Side-chain recognition between a minibinder and a bacterial alpha/beta fold hydrolase

Target, a bacterial alpha/beta fold hydrolase or possibly one domain of it: MIPQDDIKLNSKFFKTLKIQGNIMRVYDEGDKGQPTLLLLHGAPHSSEEFRYNVPALREAGYRIVIPDHLGLGESDRPEDVSLYTGYADYERTLAIIDTLGIDKFYVEGGDRGSIPLWMLAAFHPDRVLAMISENVSHLNGFFSAGLDQKRRS

Starting design, a minibinder of 92 residues: RARFEESDDGRGVLDIPFNGLSVRVLSLDPDAEVDVETRGNRLRIVAPEIMVIVTLPAFNKQVVFPAREVEIEAEEDSVTIRLDGNELPIPR

A model of the two together, with the target as the first chain:
Amino acid sequence: MIPQDDIKLNSKFFKTLKIQGNIMRVYDEGDKGQPTLLLLHGAPHSSEEFRYNVPALREAGYRIVIPDHLGLGESDRPEDVSLYTGYADYERTLAIIDTLGIDKFYVEGGDRGSIPLWMLAAFHPDRVLAMISENVSHLNGFFSAGLDQKRRS
Amino acid sequence: RARFEESDDGRGVLDIPFNGLSVRVLSLDPDAEVDVETRGNRLRIVAPEIMVIVTLPAFNKQVVFPAREVEIEAEEDSVTIRLDGNELPIPR
């Protein structure tokens, strides 16, 4: 019996994008007519963190988008430390989804993916349909700020 | 009839235990009207503008979304959350 740990994301669905001067590898399976689920992996992993979730999500009819974070997976590994902040992760993630033509989306993440997850929800409440937070202990402040920002516009 | 409790920061908070789940409803207006209806394994929440936090301890996840109307259906081993007729993707 082959263990499930041998399963990999199908390489034909990986796209190579140039984002803010860096090459980013992004798994993108499905099409624009399907509801989008953005999955944000933690450190030290890659998009492969979600390989076991993809079959059920595909069956449910979602477009599945999983970037490799800068410095991880098959994305670039620049030496400039300022590129590895949570805010920089958020900005790259936003640029990726804009490049892929995604307006509204569901987003899930944890660990290193938690900051871009919460910042997307806080700063773009009209685009984030729902967020799913793993290891869920203490980002409620970003949630309240996102609601306040929506009211002001 | 359900009512928000005002928190220290002036927001409305309503906590609803439901079939082993924890459902928290947040409003910027603690005086906003909120309707909560429970029928069997279904929970329905209607309010003008809320944020909903559903804690799913069996999956070690928390699902957060803005809403005006939400339905939550809890079975023994599954949870369905519907916003305006659309089911949320909750990976296991």

The site combines target strands (Tyr106, Glu108, Ala130 to Ser133) with helices (Ala56, Leu57, Ala60, Val136, Asn140, Phe143) and loops (Tyr62, Leu129, Asp148). In the starting design, binder strand 7 forms backbone hydrogen bonds with target Met131 and Ser133, while strand 10 lies near target Tyr62 and Tyr106. All structures, and all verdicts on whether a mutation helps, harms or spares binding, come from computation rather than measurement.

1. For the lysine 61 to proline variant, the interface with the target is predicted to bind far worse. Binder Lys61, in strand 7, forms a salt bridge with target Glu108 and rests against target Ile132. The variant has no reliable pose, so its contacts cannot be read. Proline lacks both the charge and the backbone NH of lysine, and either loss could matter in a paired strand. The starting design remains the running best.

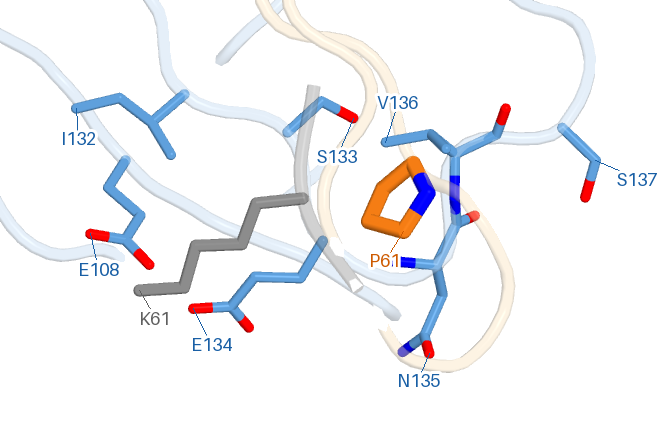
Lysine 61 to proline near target Glu108 and Ile132, with the variant laid onto the earlier pose; in the close-ups, old side chains are gray, new ones orange and target residues blue. The close-ups each come from a single predicted structure, whose polar contacts are dashed; the text follows the consensus of the predictions, so the two can differ.

2. The predicted effect of proline 89 to valine on binding, judged against the running best, is a large improvement. In strand 10, binder Pro89 touches target Leu37, Tyr62 and Tyr106. Val89 instead meets target Ala60 and makes a backbone hydrogen bond to Tyr62, while binder Glu87 loses its own bond to that residue. Binder Leu88 trades target Ala130 for Tyr62 and Ile132, and binder Pro91 trades target Glu108 for Ala56. Valine suits an extended strand and restores a backbone NH, which probably lets the segment settle better against this nonpolar surface. The mutation is carried forward.

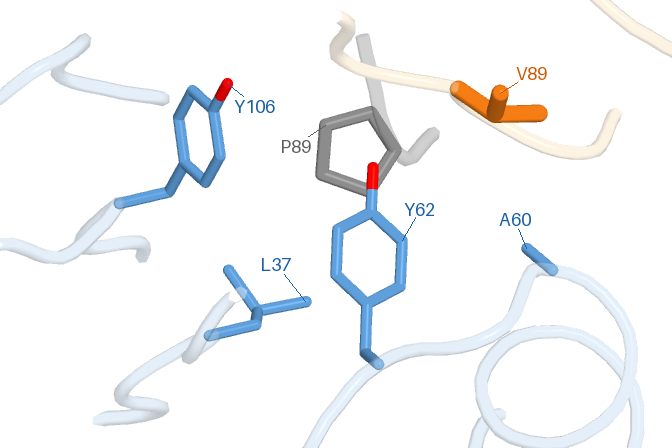
Proline 89 to valine, with target Leu37, Ala60, Tyr62 and Tyr106.

3. According to the structural model, glutamine 62 to asparagine greatly decreases binding to the target. Binder Gln62, in strand 7, pairs its backbone with target Ser133 and hydrogen bonds to target Asn140. Asn62 keeps the backbone pairing but loses the bond to Asn140. The same amide on a side chain one carbon shorter apparently cannot reach the helix. Gln62 stays.

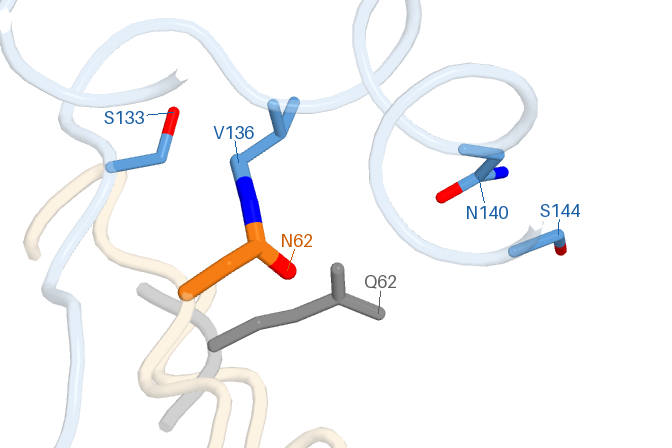
Glutamine 62 to asparagine, with target Ser133, Val136 and Asn140.

4. Asparagine 60 to glutamine appears beneficial to predicted binding. Binder Asn60, in strand 7, only grazes target Ser133, Glu134 and Asn135, and the longer Gln60 only grazes Ser133 and Glu134. Elsewhere, a salt bridge between binder Glu49 and target Arg151 disappears. These contacts do not explain the gain. Gln60 joins Val89 in the running best.

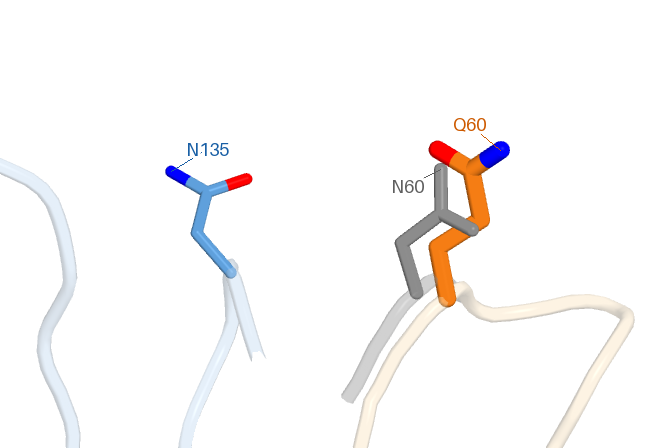
Asparagine 60 to glutamine, with target Asn135.

5. For the variant combining aspartate 8 to serine with aspartate 9 to glutamate, the interface is expected to bind worse. One mutation removes a negative charge from a binder loop, and the other lengthens an acidic side chain. Neither position holds a steady target contact before or after, so the cause is unclear and cannot be assigned to either mutation. Both aspartates are retained.

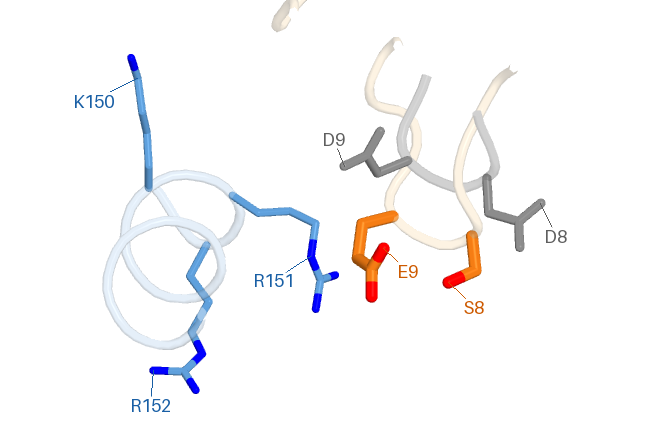
Aspartate 8 to serine and aspartate 9 to glutamate, with target Lys150, Arg151 and Arg152.

6. The computed effect of valine 63 to alanine on binding is a large reduction. Binder Val63 sits in the middle of strand 7, against target Ile132, and with alanine the complex cannot be modelled with confidence. A methyl group covers less nonpolar surface than branched valine, and alanine is less inclined to form a strand, so both packing and backbone pairing may suffer. Val63 is kept.

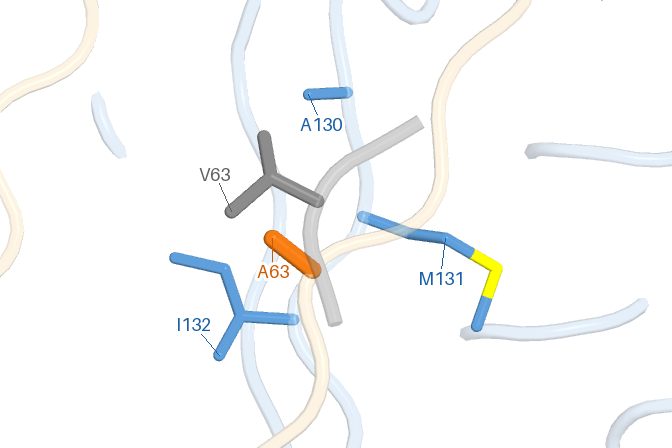
Valine 63 to alanine, with target Ala130, Met131 and Ile132.

7. According to the structural model, glutamine 60 to asparagine together with leucine 83 to phenylalanine increases binding to the target. The restored binder Asn60 remains marginal, brushing target Ser133, Glu134 and Val136. In strand 9, binder Leu83 scarcely reaches target Tyr106, Leu129 and Ala130, whereas the larger Phe83 fits against Tyr106 and Leu129. An aromatic ring suits those neighbors and is a plausible source of the gain, particularly as candidate 4 favors glutamine at position 60, but it is not tested alone. Both mutations are carried forward.

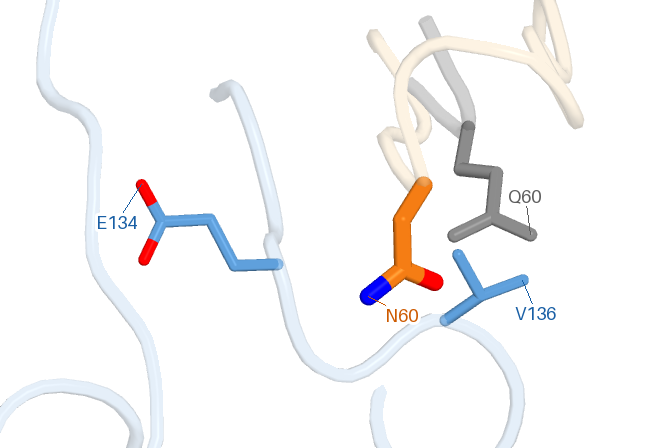
Glutamine 60 to asparagine, with target Glu134 and Val136.

8. Aspartate 9 to glutamine, combined with lysine 61 to threonine, appears strongly detrimental to predicted binding. In the running best, binder Asp9 lies near the like charge of target Asp148, and neutral Gln9 has no lasting contact. Binder Thr61 loses the salt bridge to target Glu108 and only skims Ile132 and Ser133, while binder Leu28 gains contact with target Leu147. The lost bridge is the likelier cause, although the pairing leaves that unproven. Neither mutation is adopted.

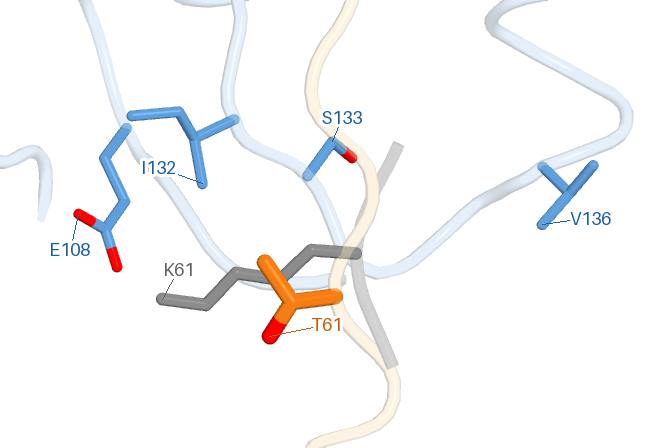
Lysine 61 to threonine, with target Glu108, Ile132, Ser133 and Val136.

9. For the variant with arginine 11 to leucine and leucine 28 to aspartate, the interface is predicted to bind about as well as before. Binder Arg11, in strand 2, forms a salt bridge with target Asp148, whereas Leu11 makes no steady contact. Binder loop position 28 has none with either side chain. The bridge may therefore be dispensable, unless the two mutations offset each other. The running best is unchanged.

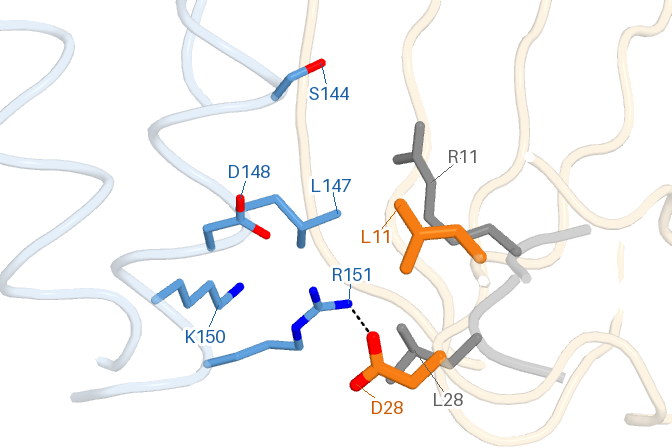
Arginine 11 to leucine and leucine 28 to aspartate, with target Leu147, Asp148 and Arg151.

10. The modelled effect of proline 91 to serine on binding is a reduction. In strand 10, the ring of binder Pro91 lies against target Ala56 and Leu57. Ser91 holds neither contact, and binder Val89 also parts from target Ala60. A small, polar, more flexible residue seems a poor match for this nonpolar helix face. Pro91 remains.

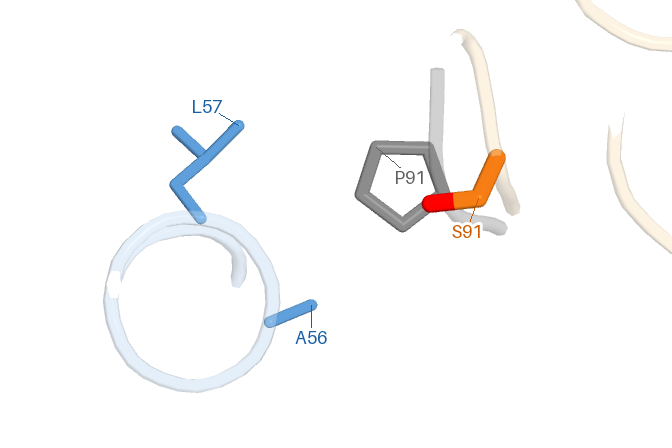
Proline 91 to serine, with target Ala56 and Leu57.

11. According to the structural model, lysine 61 to isoleucine sharply decreases binding to the target. Binder Ile61 cannot form the salt bridge with target Glu108 and makes only glancing contact with Ile132 and Ser133. Binder Val89 and Pro91 also lose target Ala60 and Leu57, respectively. Nonpolar bulk apparently cannot replace a long chain with a charged tip, and Lys61 is retained.

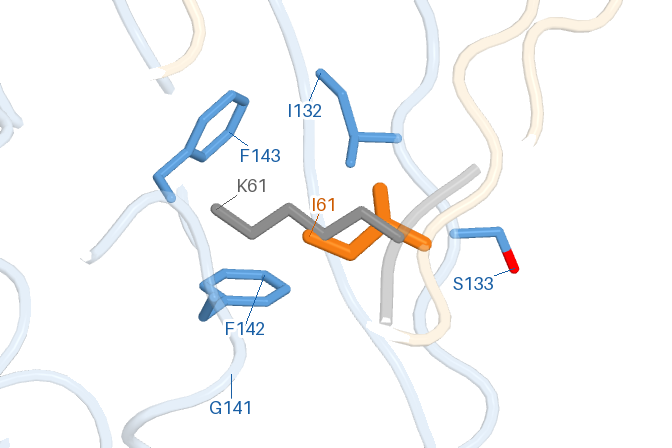
Lysine 61 to isoleucine near target Ile132 and Ser133, with the old binder laid onto the new pose.

12. Glutamate 49 to leucine appears detrimental to computed binding. The mutation replaces a charged side chain in a binder loop with a nonpolar one. Glu49 has no steady target contact in the running best, and Leu49 gains none, so direct contacts leave the decline unexplained. The glutamate stays.

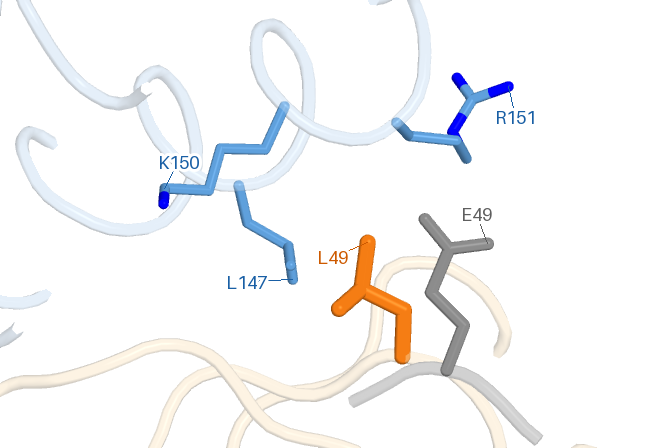
Glutamate 49 to leucine, with target Leu147, Lys150 and Arg151.

13. For the variant joining arginine 11 to isoleucine with isoleucine 53 to methionine, the interface is predicted to bind far worse. Binder Ile11 gives up the salt bridge with target Asp148 and merely brushes Asn140 and Ser144. In strand 6, binder Met53 reaches target Phe143, where Ile53 has no steady contact. Candidate 9 loses the same bridge at no net cost, so that loss alone is an unconvincing explanation. The shape of either new side chain could be responsible, and both are discarded.

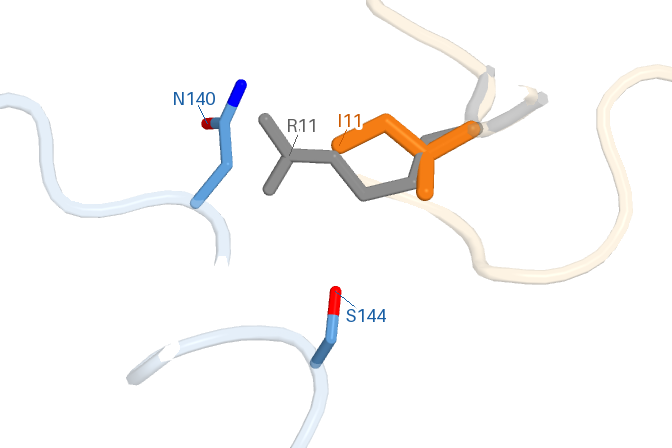
Arginine 11 to isoleucine near target Asn140 and Ser144, with the old binder laid onto the new pose.

14. The predicted effect of lysine 61 to glutamine on binding is a large reduction. Binder Gln61 offers target Glu108 a hydrogen bond in place of the salt bridge and leans on Glu134 instead of Ile132, and the pose shifts. Proline, threonine, isoleucine and glutamine differ widely, yet all lack a positive charge and all belong to much poorer candidates. This suggests that the charge, delivered at lysine's reach, helps position the binder. Lys61 is kept.

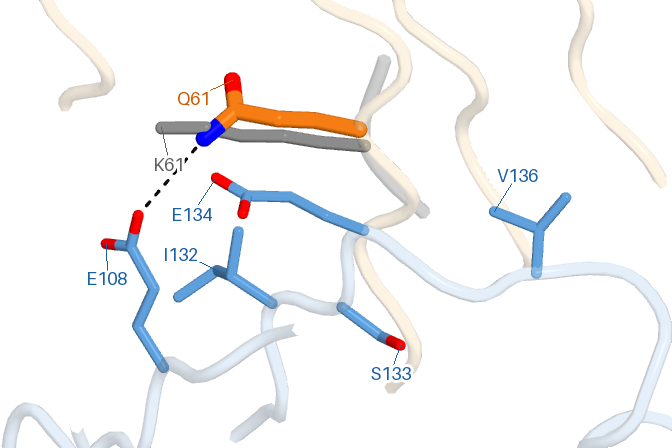
Lysine 61 to glutamine, with target Glu108, Ile132 and Glu134.

15. According to the structural model, leucine 88 to phenylalanine decreases binding to the target. In strand 10, binder Phe88 touches the same target residues as Leu88, namely Tyr62, Tyr106 and Ile132, but binder Val89 loses target Ala60. The larger, rigid ring may displace the strand from a recess that leucine already fills. Leu88 is retained.

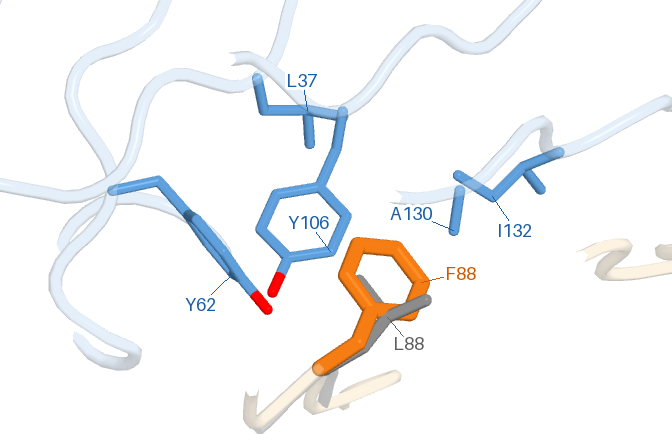
Leucine 88 to phenylalanine, with target Tyr62, Tyr106 and Ile132.

Candidate 7 is the best design overall, with a confidently modelled interface and far better predicted binding than the start. Because position 60 returns to asparagine, its only net mutations are proline 89 to valine and leucine 83 to phenylalanine.

Final design: RARFEESDDGRGVLDIPFNGLSVRVLSLDPDAEVDVETRGNRLRIVAPEIMVIVTLPAFNKQVVFPAREVEIEAEEDSVTIRFDGNELVIPR

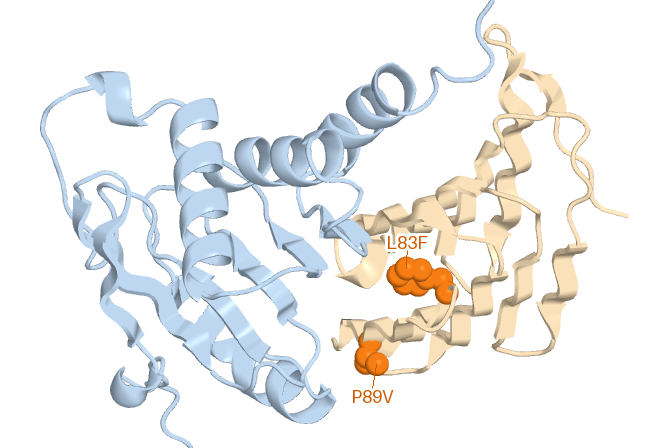
The whole final complex, with the target pale blue, the binder pale orange and the side chains that differ from the start as orange spheres.

Against this target, the predictions favor a binder whose strand 7 pairs with the backbone of target Met131 and Ser133. Along that strand, they favor a positively charged lysine at position 61 for target Glu108, a glutamine at 62 long enough to reach target Asn140, and a branched nonpolar valine at 63 against target Ile132. Binder Val64 and Phe65 cover target Phe143 and Ala130, though neither is varied.

The predictions also favor closely fitted nonpolar residues in strand 10: leucine at 88 among target Tyr62, Tyr106 and Ile132, valine at 89 beside target Ala60, and proline at 91 against target Ala56 and Leu57. Phenylalanine at 83, meeting target Tyr106 and Leu129, probably helps, while the salt bridge from binder Arg11 seems less important. They argue against neutral residues at 61, shorter side chains at 62 or 63, an aromatic ring at 88, proline at 89 and serine at 91, and against assuming that binder loops without steady target contacts can be changed freely.